Side-chain substitutions in a minibinder against a Bacillota nucleotidyltransferase domain

A methionine projects from a helix of the target, a nucleotidyltransferase domain-containing protein from Bacillota, and joins nearby aromatic and aliphatic residues in a nonpolar patch bordered by charges. An 84-residue helical minibinder was varied against this site. All structures and effects on binding described here were inferred by computation, not observed in experiments.

Target sequence: MNAQTNEIPQQYREDIDKALRILKAEGCTEVYLFGSLAEGRFNEGSDIDLAVKGCPKGKYYKIFGKLLMELNHSVDLIDLDRKNDFVRYIEQEGALLYVQ

Starting binder: PPPPSRRDRAQLLLGVAASQLSSSSTYDQVFALIDAIIDVLRREAAERRRAAGEEEATEEEEEEEEREERRFVVNIIRAWQRLQ

Modelled complex:
């Protein structure tokens, strides 16, 4: 994780590191944080909001399910290679924090 | 009676999937169940397109189908986690 993620609580950082290992092992090339953790708005029960590029086609739901089963916090996963209104919104708002 | 709505169909499949879960279900068993149901959902979407004379999903249809699949995965994993 880069220096911008050092402010995140240790429990979340451990889950983010695990998520990175899973995502890279599944073949995703870029991983980003978004949402409250990326913006420094930490609340009890905050979700880990992740966005990815370069993941193998057709594996999204398995990768997402693996994160849900293995992480201790609630997680969301957005595939940035999809071209839909939500992805355009996230990229336009500039809320993505590159992690790896 | 009229066929169930797409949302009603997904709810039925979720109930069937959840009934297969137990506290002893392994990760592989849970994902085998998810795979089977996702295949059903994808087949039904393709059949609806064929009945409408369409060859490929529109961008809107793809977004909705992915949203359905995502919700299904979340709901099944949550159901399994409650049994743990």
């Amino acid at each position: 994780m880069n220096a911008q993620t050092n402010e995140i609580p240790q429990q979340y950082r451990e889950d983010i590191d695990k998520a990175l290992r899973i995502l890279k092992a599944e073949g995703c090339t870029e991983v980003y944080l978004f949402g409250s953790l990326a913006e420094g708005r930490f609340n009890e029960g905050s979700d880990i909001d992740l966005a990815v590029k370069g993941c193998p086609k057709g594996k999204y739901y398995k990768i997402f399910g693996k994160l849900l089963m293995e992480l201790n916090h609630s997680v969301d996963l957005i595939d940035l290679d999809r071209k839909n209104d939500f992805v355009r919104y996230i990229e336009q708002e500039g809320a993505l924090l590159y992690v790896q | 009676p009229p066929p169930p709505s797409r949302r009603d169909r997904a709810q039925l499949l979720l109930g069937v999937a959840a009934s297969q879960l137990s506290s002893s279900s392994t990760y592989d068993q849970v994902f085998a169940l998810i795979d089977a149901i996702i295949d059903v959902l994808r087949r039904e979407a393709a059949e609806r397109r064929r009945a409408a004379g369409e060859e490929e999903a529109t961008e809107e249809e793809e977004e909705e189908e992915e949203r359905e699949e995502r919700r299904f995965v979340v709901n099944i994993i949550r159901a399994w986690q409650r049994l743990q």

At the start, binder helix 2 laid Y27 and F31 against that methionine, M69, and I34, D35 and I38 against target Y61. Binder helix 3 covered target F64, L68 and M69, and formed salt bridges with target D76 and R82. Each trial altered the best binder so far, termed the parent sequence, and was compared with it.

Trial 1. Substituting V to R at position 74 and Q to K at position 81 was predicted to stabilize the complex, and both were kept. In helix 3, arginine preserved valine's contact with target F64 while adding a salt bridge to D76 and a hydrogen bond to the V75 backbone. Lysine hydrogen-bonded to the backbone of target L68 and L71, where glutamine had only grazed the surface. Neither substitution was tested alone.

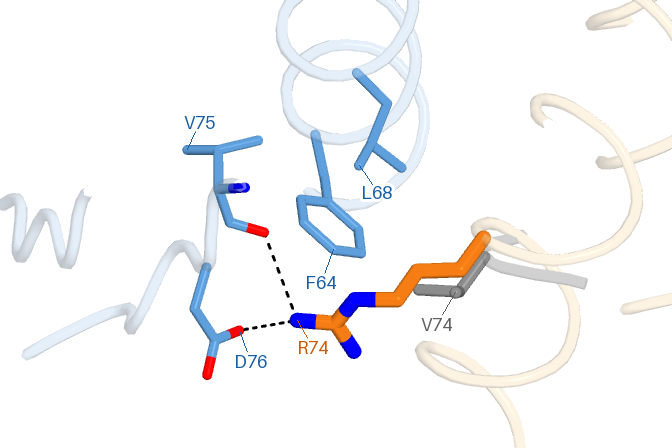
V to R at position 74, with the old side chain gray, the new one orange and target F64, L68, V75 and D76 blue. These views use one predicted model apiece and draw its polar contacts as dashes; the text counts only contacts that most of the models share.

Trial 2. With Y to K at position 27, the design was predicted to bind far better and became the parent sequence. Like tyrosine, this helix 2 lysine lay against target M69, but it also formed a salt bridge with target E70. Its hydrocarbon stem and charged tip probably suited this boundary between nonpolar and acidic surface, although contacts also shifted elsewhere.

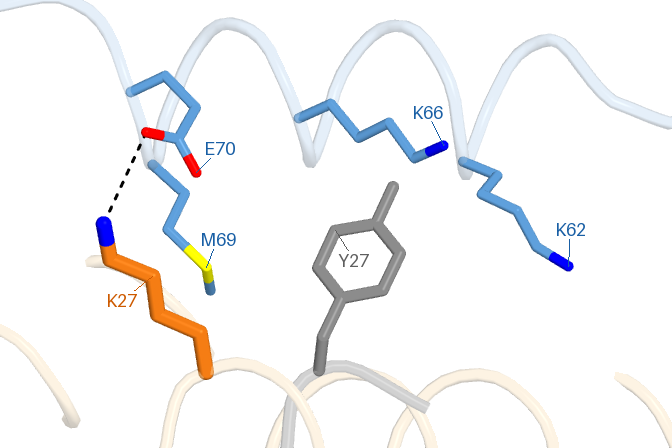
Y to K at position 27, beside target K62, K66, M69 and E70.

Trial 3. The substitution W to D at position 80 underperformed in silico and was discarded. Tryptophan in helix 3 had covered target M69, whereas aspartate found no lasting partner. A short, charged side chain was presumably a poor cover for methionine.

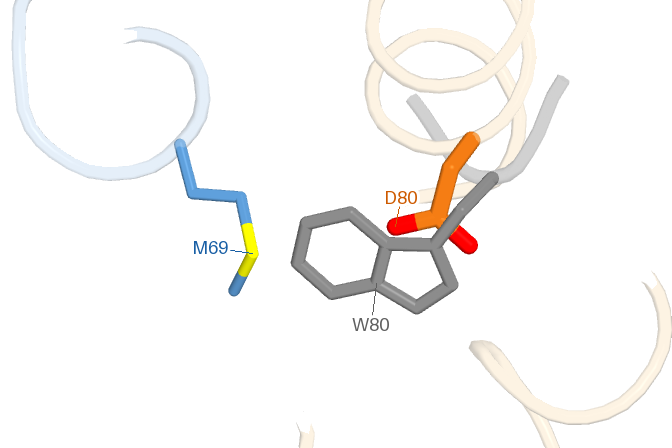
W to D at position 80, with target M69.

Trial 4. Changing E to Q at position 66 was predicted to destabilize the complex, so glutamate stayed. Its salt bridge from helix 3 to target R82 gave way to glancing contact with R82 and N84. Losing that pairing apparently outweighed any relief of repulsion from target D79.

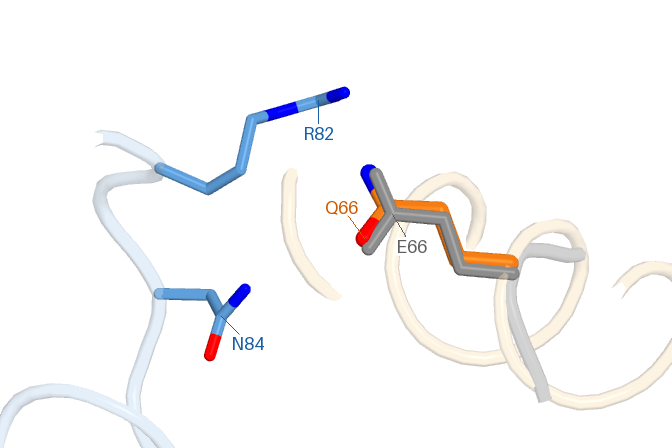
E to Q at position 66 near target R82 and N84, with the old binder overlaid on the new pose.

Trial 5. A binder carrying W to Y at position 80 outperformed the parent sequence in silico and replaced it. Both rings rested on target M69. Taken with the aspartate result, this suggested that an aromatic face suited the position, but the contacts did not explain the preference for tyrosine.

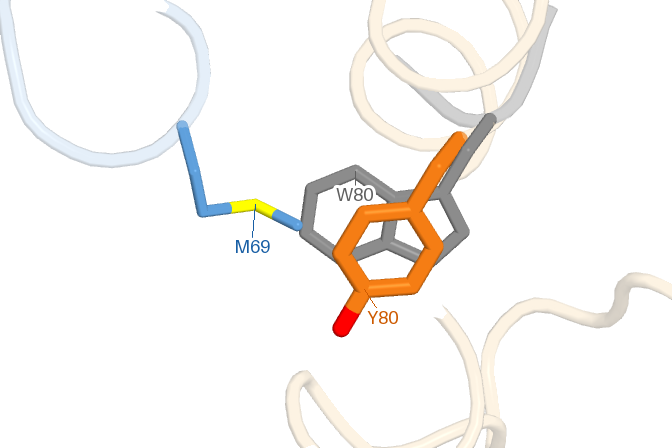
W to Y at position 80, with target M69.

Trial 6. Substituting E to D at position 66 left predicted binding about the same and was not adopted. The shorter acid still formed the salt bridge to target R82, suggesting that this pairing depended more on charge than on exact reach.

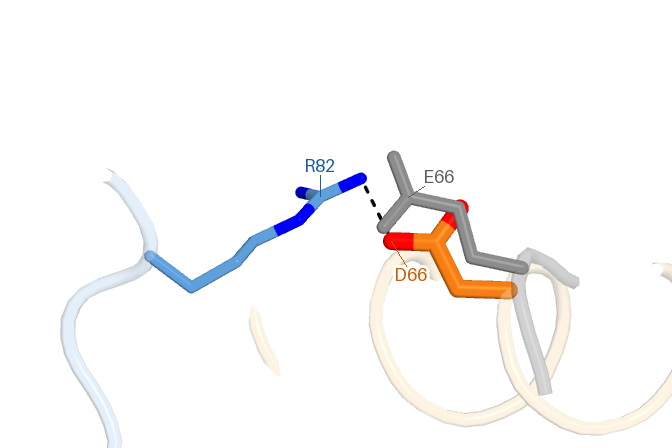
E to D at position 66, beside target R82.

Trial 7. The substitution F to I at position 31 was predicted to destabilize the complex greatly and was rejected. From helix 2, phenylalanine had spanned target K62, G65, K66 and M69. Isoleucine no longer reached K66, and binder I34 and D35 lost contact with target Y61. A branched side chain may have fitted less well than a flat ring over the shallow surface around the glycine.

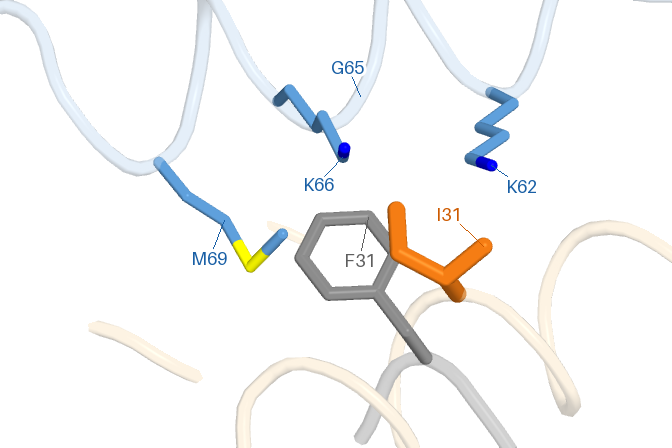
F to I at position 31, facing target K62, G65, K66 and M69.

Trial 8. Together, R to I at position 70 and R to A at position 74 made little difference in silico, and neither was kept. Isoleucine retained contact with target F64 but not Y60. Alanine gave up the hydrogen bond to target V75 and only brushed F64 and L68. Both helix 3 arginines thus seemed replaceable, though a new contact between binder E66 and target Y60 may have compensated.

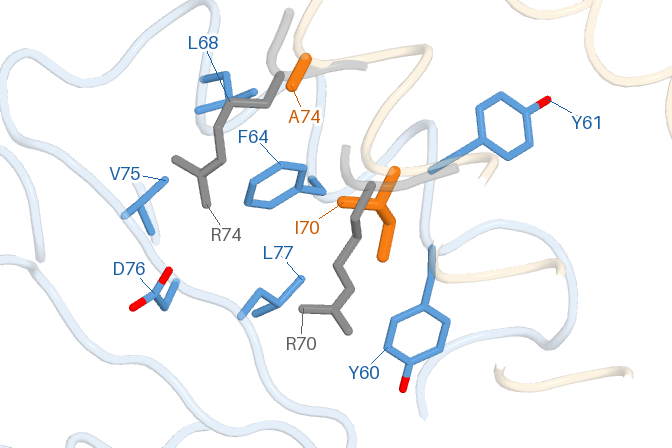
R to I at position 70 and R to A at position 74, near target Y60, F64, L68 and V75.

Trial 9. With E to A at position 69, predicted binding was essentially unchanged, and the parent sequence stood. Alanine in helix 3 settled against target Y61, which glutamate had scarcely reached. Meanwhile binder D35 lost its hydrogen bond to that tyrosine, so gains and losses may have cancelled.

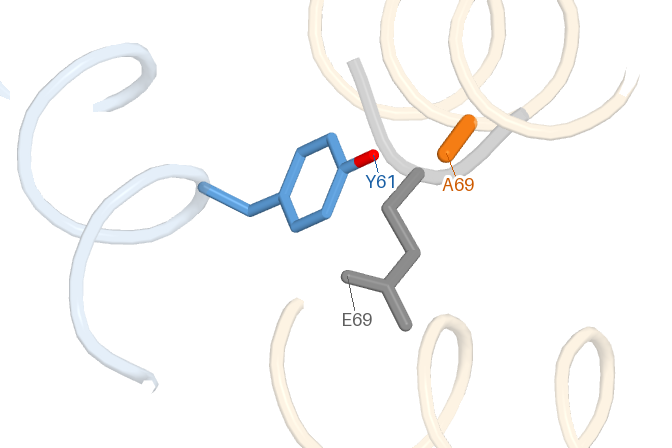
E to A at position 69, beside target Y61.

Trial 10. A design combining F to L at position 31 with E to K at position 66 was predicted to bind worse and was dropped. Leucine, like isoleucine, lost the ring's contact with target K66. The new lysine replaced the salt bridge to target R82 with a close approach of positive charges. Either substitution could have contributed.

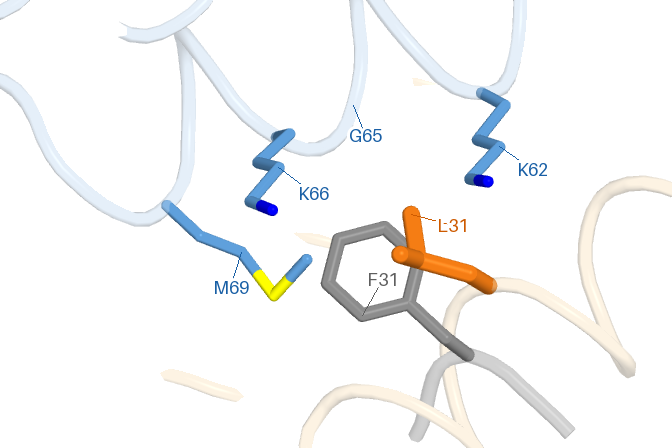
F to L at position 31, facing target K62, G65, K66 and M69.

Trial 11. The combination of F to Y at position 31, E to R at position 69 and I to V at position 77 outperformed in silico and was carried forward. Tyrosine kept a ring against target K62, K66 and M69 but left G65, which the smaller valine picked up while retaining L68 and M69. Arginine lay along target Y61, closer than glutamate had. No single substitution could be credited. Binder D35 again let go of target Y61, so that loss alone was unlikely to explain trial 7.

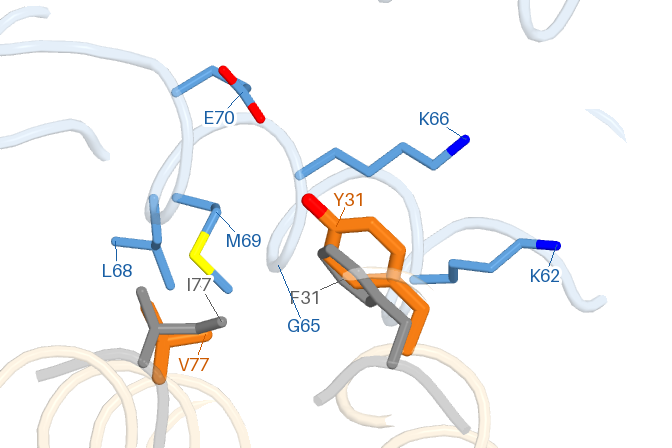
F to Y at position 31 and I to V at position 77, with target K62, G65, K66, L68, M69 and E70.

Trial 12. Changing E to L at position 59 had no appreciable effect on predicted stability and was not retained. Glutamate in helix 3 had touched target N84 and paired with R88, but also sat near the acidic D85. Leucine merely skimmed target K83, so an attraction and a repulsion were removed together, perhaps in balance.

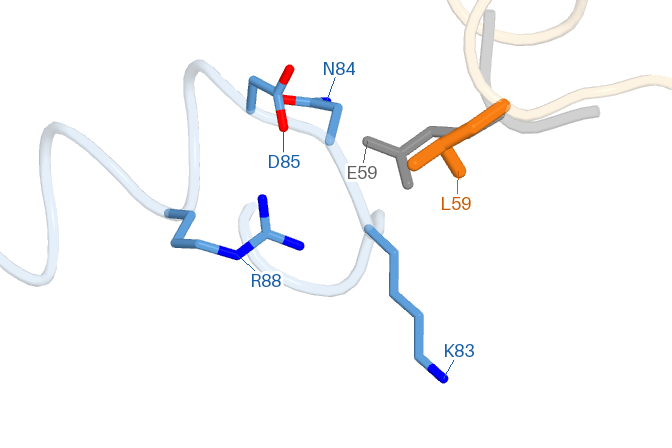
E to L at position 59, near target K83, N84, D85 and R88.

Trial 13. Pairing E to N at position 63 with E to Y at position 66 roughly matched the parent sequence in silico without displacing it. Asparagine stayed against target N84 but shed both a backbone hydrogen bond and a charge conflict with D85. Tyrosine traded the salt bridge for contact with target Y60, Y61, D79 and R82, including hydrogen bonds to Y60 and the D79 backbone. This broader fit may have offset the missing charge, as glutamine could not.

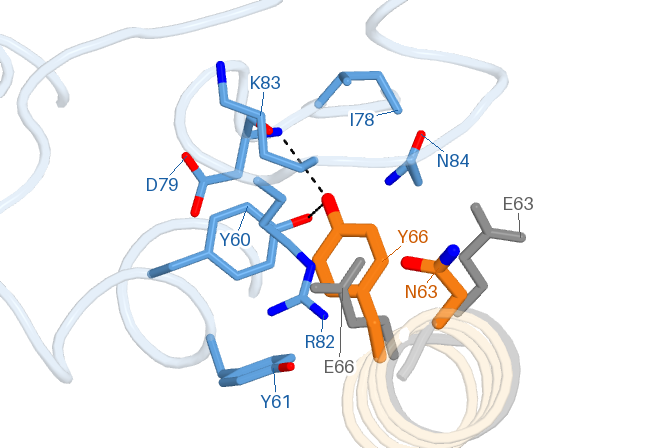
E to N at position 63 and E to Y at position 66, among target Y60, Y61, D79, R82 and N84.

Trial 14. The substitution R to M at position 74 was predicted to be neutral, and arginine remained. Methionine kept the nonpolar contacts with target F64 and L68 while losing the links to V75 and D76. Those polar interactions therefore appeared to offer little net advantage.

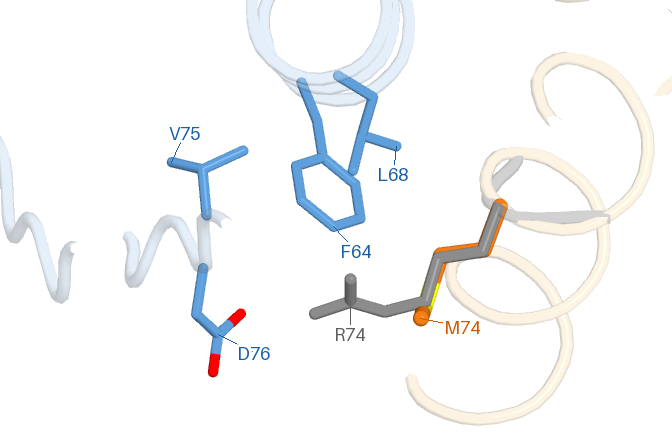
R to M at position 74, with target F64, L68, V75 and D76.

Trial 15. With R to W at position 74, the design was predicted to bind about equally well and was set aside. Of arginine's target partners, tryptophan retained only L68. The position seemed to accommodate a bulky ring without benefiting from it.

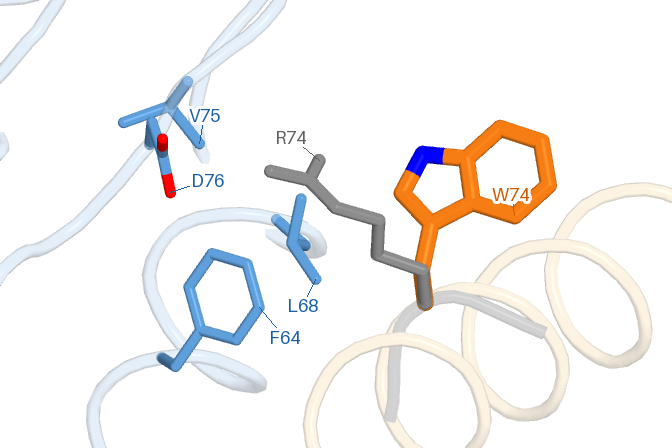
R to W at position 74, with target F64, L68, V75 and D76.

Trial 16. Introducing R to Y at position 42 and E to Y at position 63 left computed binding much as before, and neither was adopted. In helix 2, Y42 leaned on target Y61, which arginine had hardly met. Binder Y63 kept contact with target N84 and exchanged the interactions at D85 for contact with F86. Binder V77 lost target G65, however, and the added aromatic surface brought no evident gain.

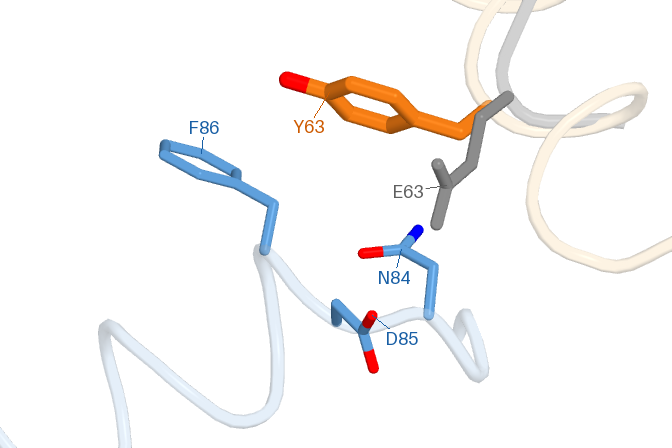
E to Y at position 63, beside target N84, D85 and F86.

Trial 17. Substituting R to I at position 74 performed on a par with the parent sequence in silico, so it was not kept. Isoleucine touched target F64 and L68 without arginine's polar bonds. The tolerance of this position hinted that binder K81 had mattered in trial 1, although the sequence had since changed elsewhere.

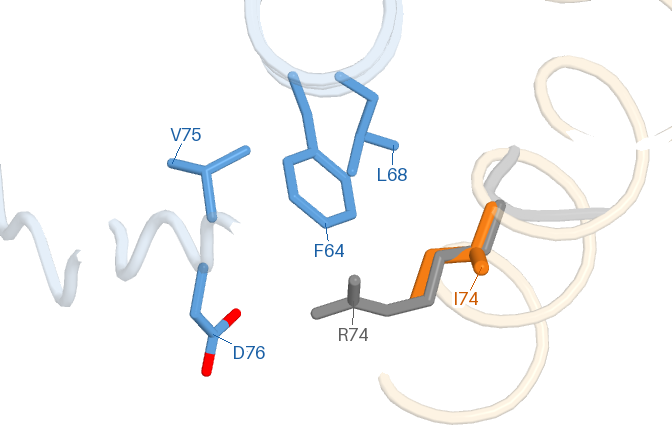
R to I at position 74, with target F64, L68, V75 and D76.

Trial 18. For K to R at position 27, predicted stability hardly moved, and lysine stayed. Arginine reproduced both the contact with target M69 and the salt bridge to E70, consistent with either long, basic side chain serving here.

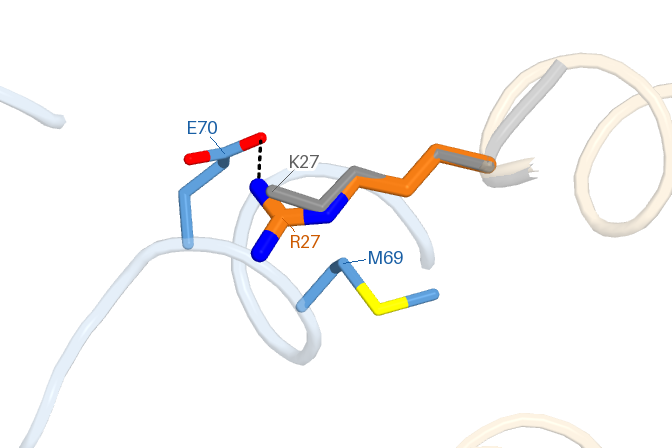
K to R at position 27, beside target M69 and E70.

Trial 19. The design bearing V to F at position 30 was predicted to bind far worse and was rejected. Both side chains met target M69 from helix 2, but with phenylalanine present, binder Y31 lost M69 and binder R74 lost target L68. The larger ring probably crowded an already occupied surface.

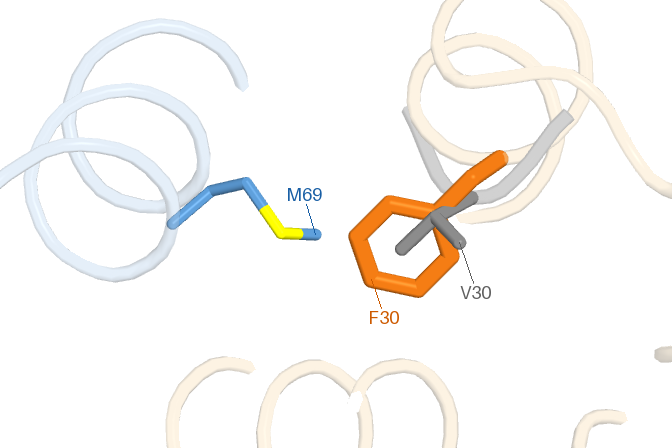
V to F at position 30, with target M69.

The best design overall came from trial 11 and was predicted to bind far better than the starting binder, with a confidently modelled interface. Its retained substitutions gave K27, Y31, R69, R74, V77, Y80 and K81.

Final binder: PPPPSRRDRAQLLLGVAASQLSSSSTKDQVYALIDAIIDVLRREAAERRRAAGEEEATEEEEEEEERERRRFVRNIVRAYKRLQ

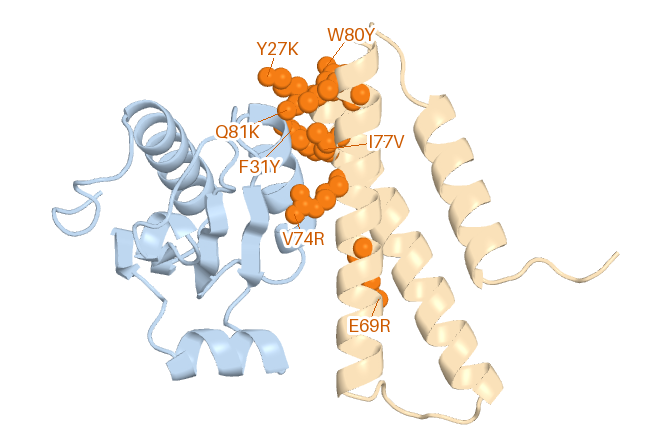
The final complex, with the target pale blue, the binder pale orange and side chains that differ from the start as orange spheres.

The predictions favored a binder that surrounded target M69 with well-fitted side chains: a long, basic residue at position 27 that also reached target E70, a compact valine at 30, an aromatic ring at 31 and tyrosine at 80. Binder V77 and K81 completed this region, the lysine bonding to the target backbone, although neither was tested alone. Binder I34, I38, R69 and V73 covered target Y61.

Toward target R82, the predictions favored an acid at binder position 66, with tyrosine tolerated in one combination. Position 74 accepted varied side chains, and the substitutions tried at 42, 59, 63 and 70 brought no net change. The changes to avoid, on this computed evidence, were a bulky ring at 30, a branched aliphatic residue at 31, aspartate at 80, and glutamine or probably lysine at 66.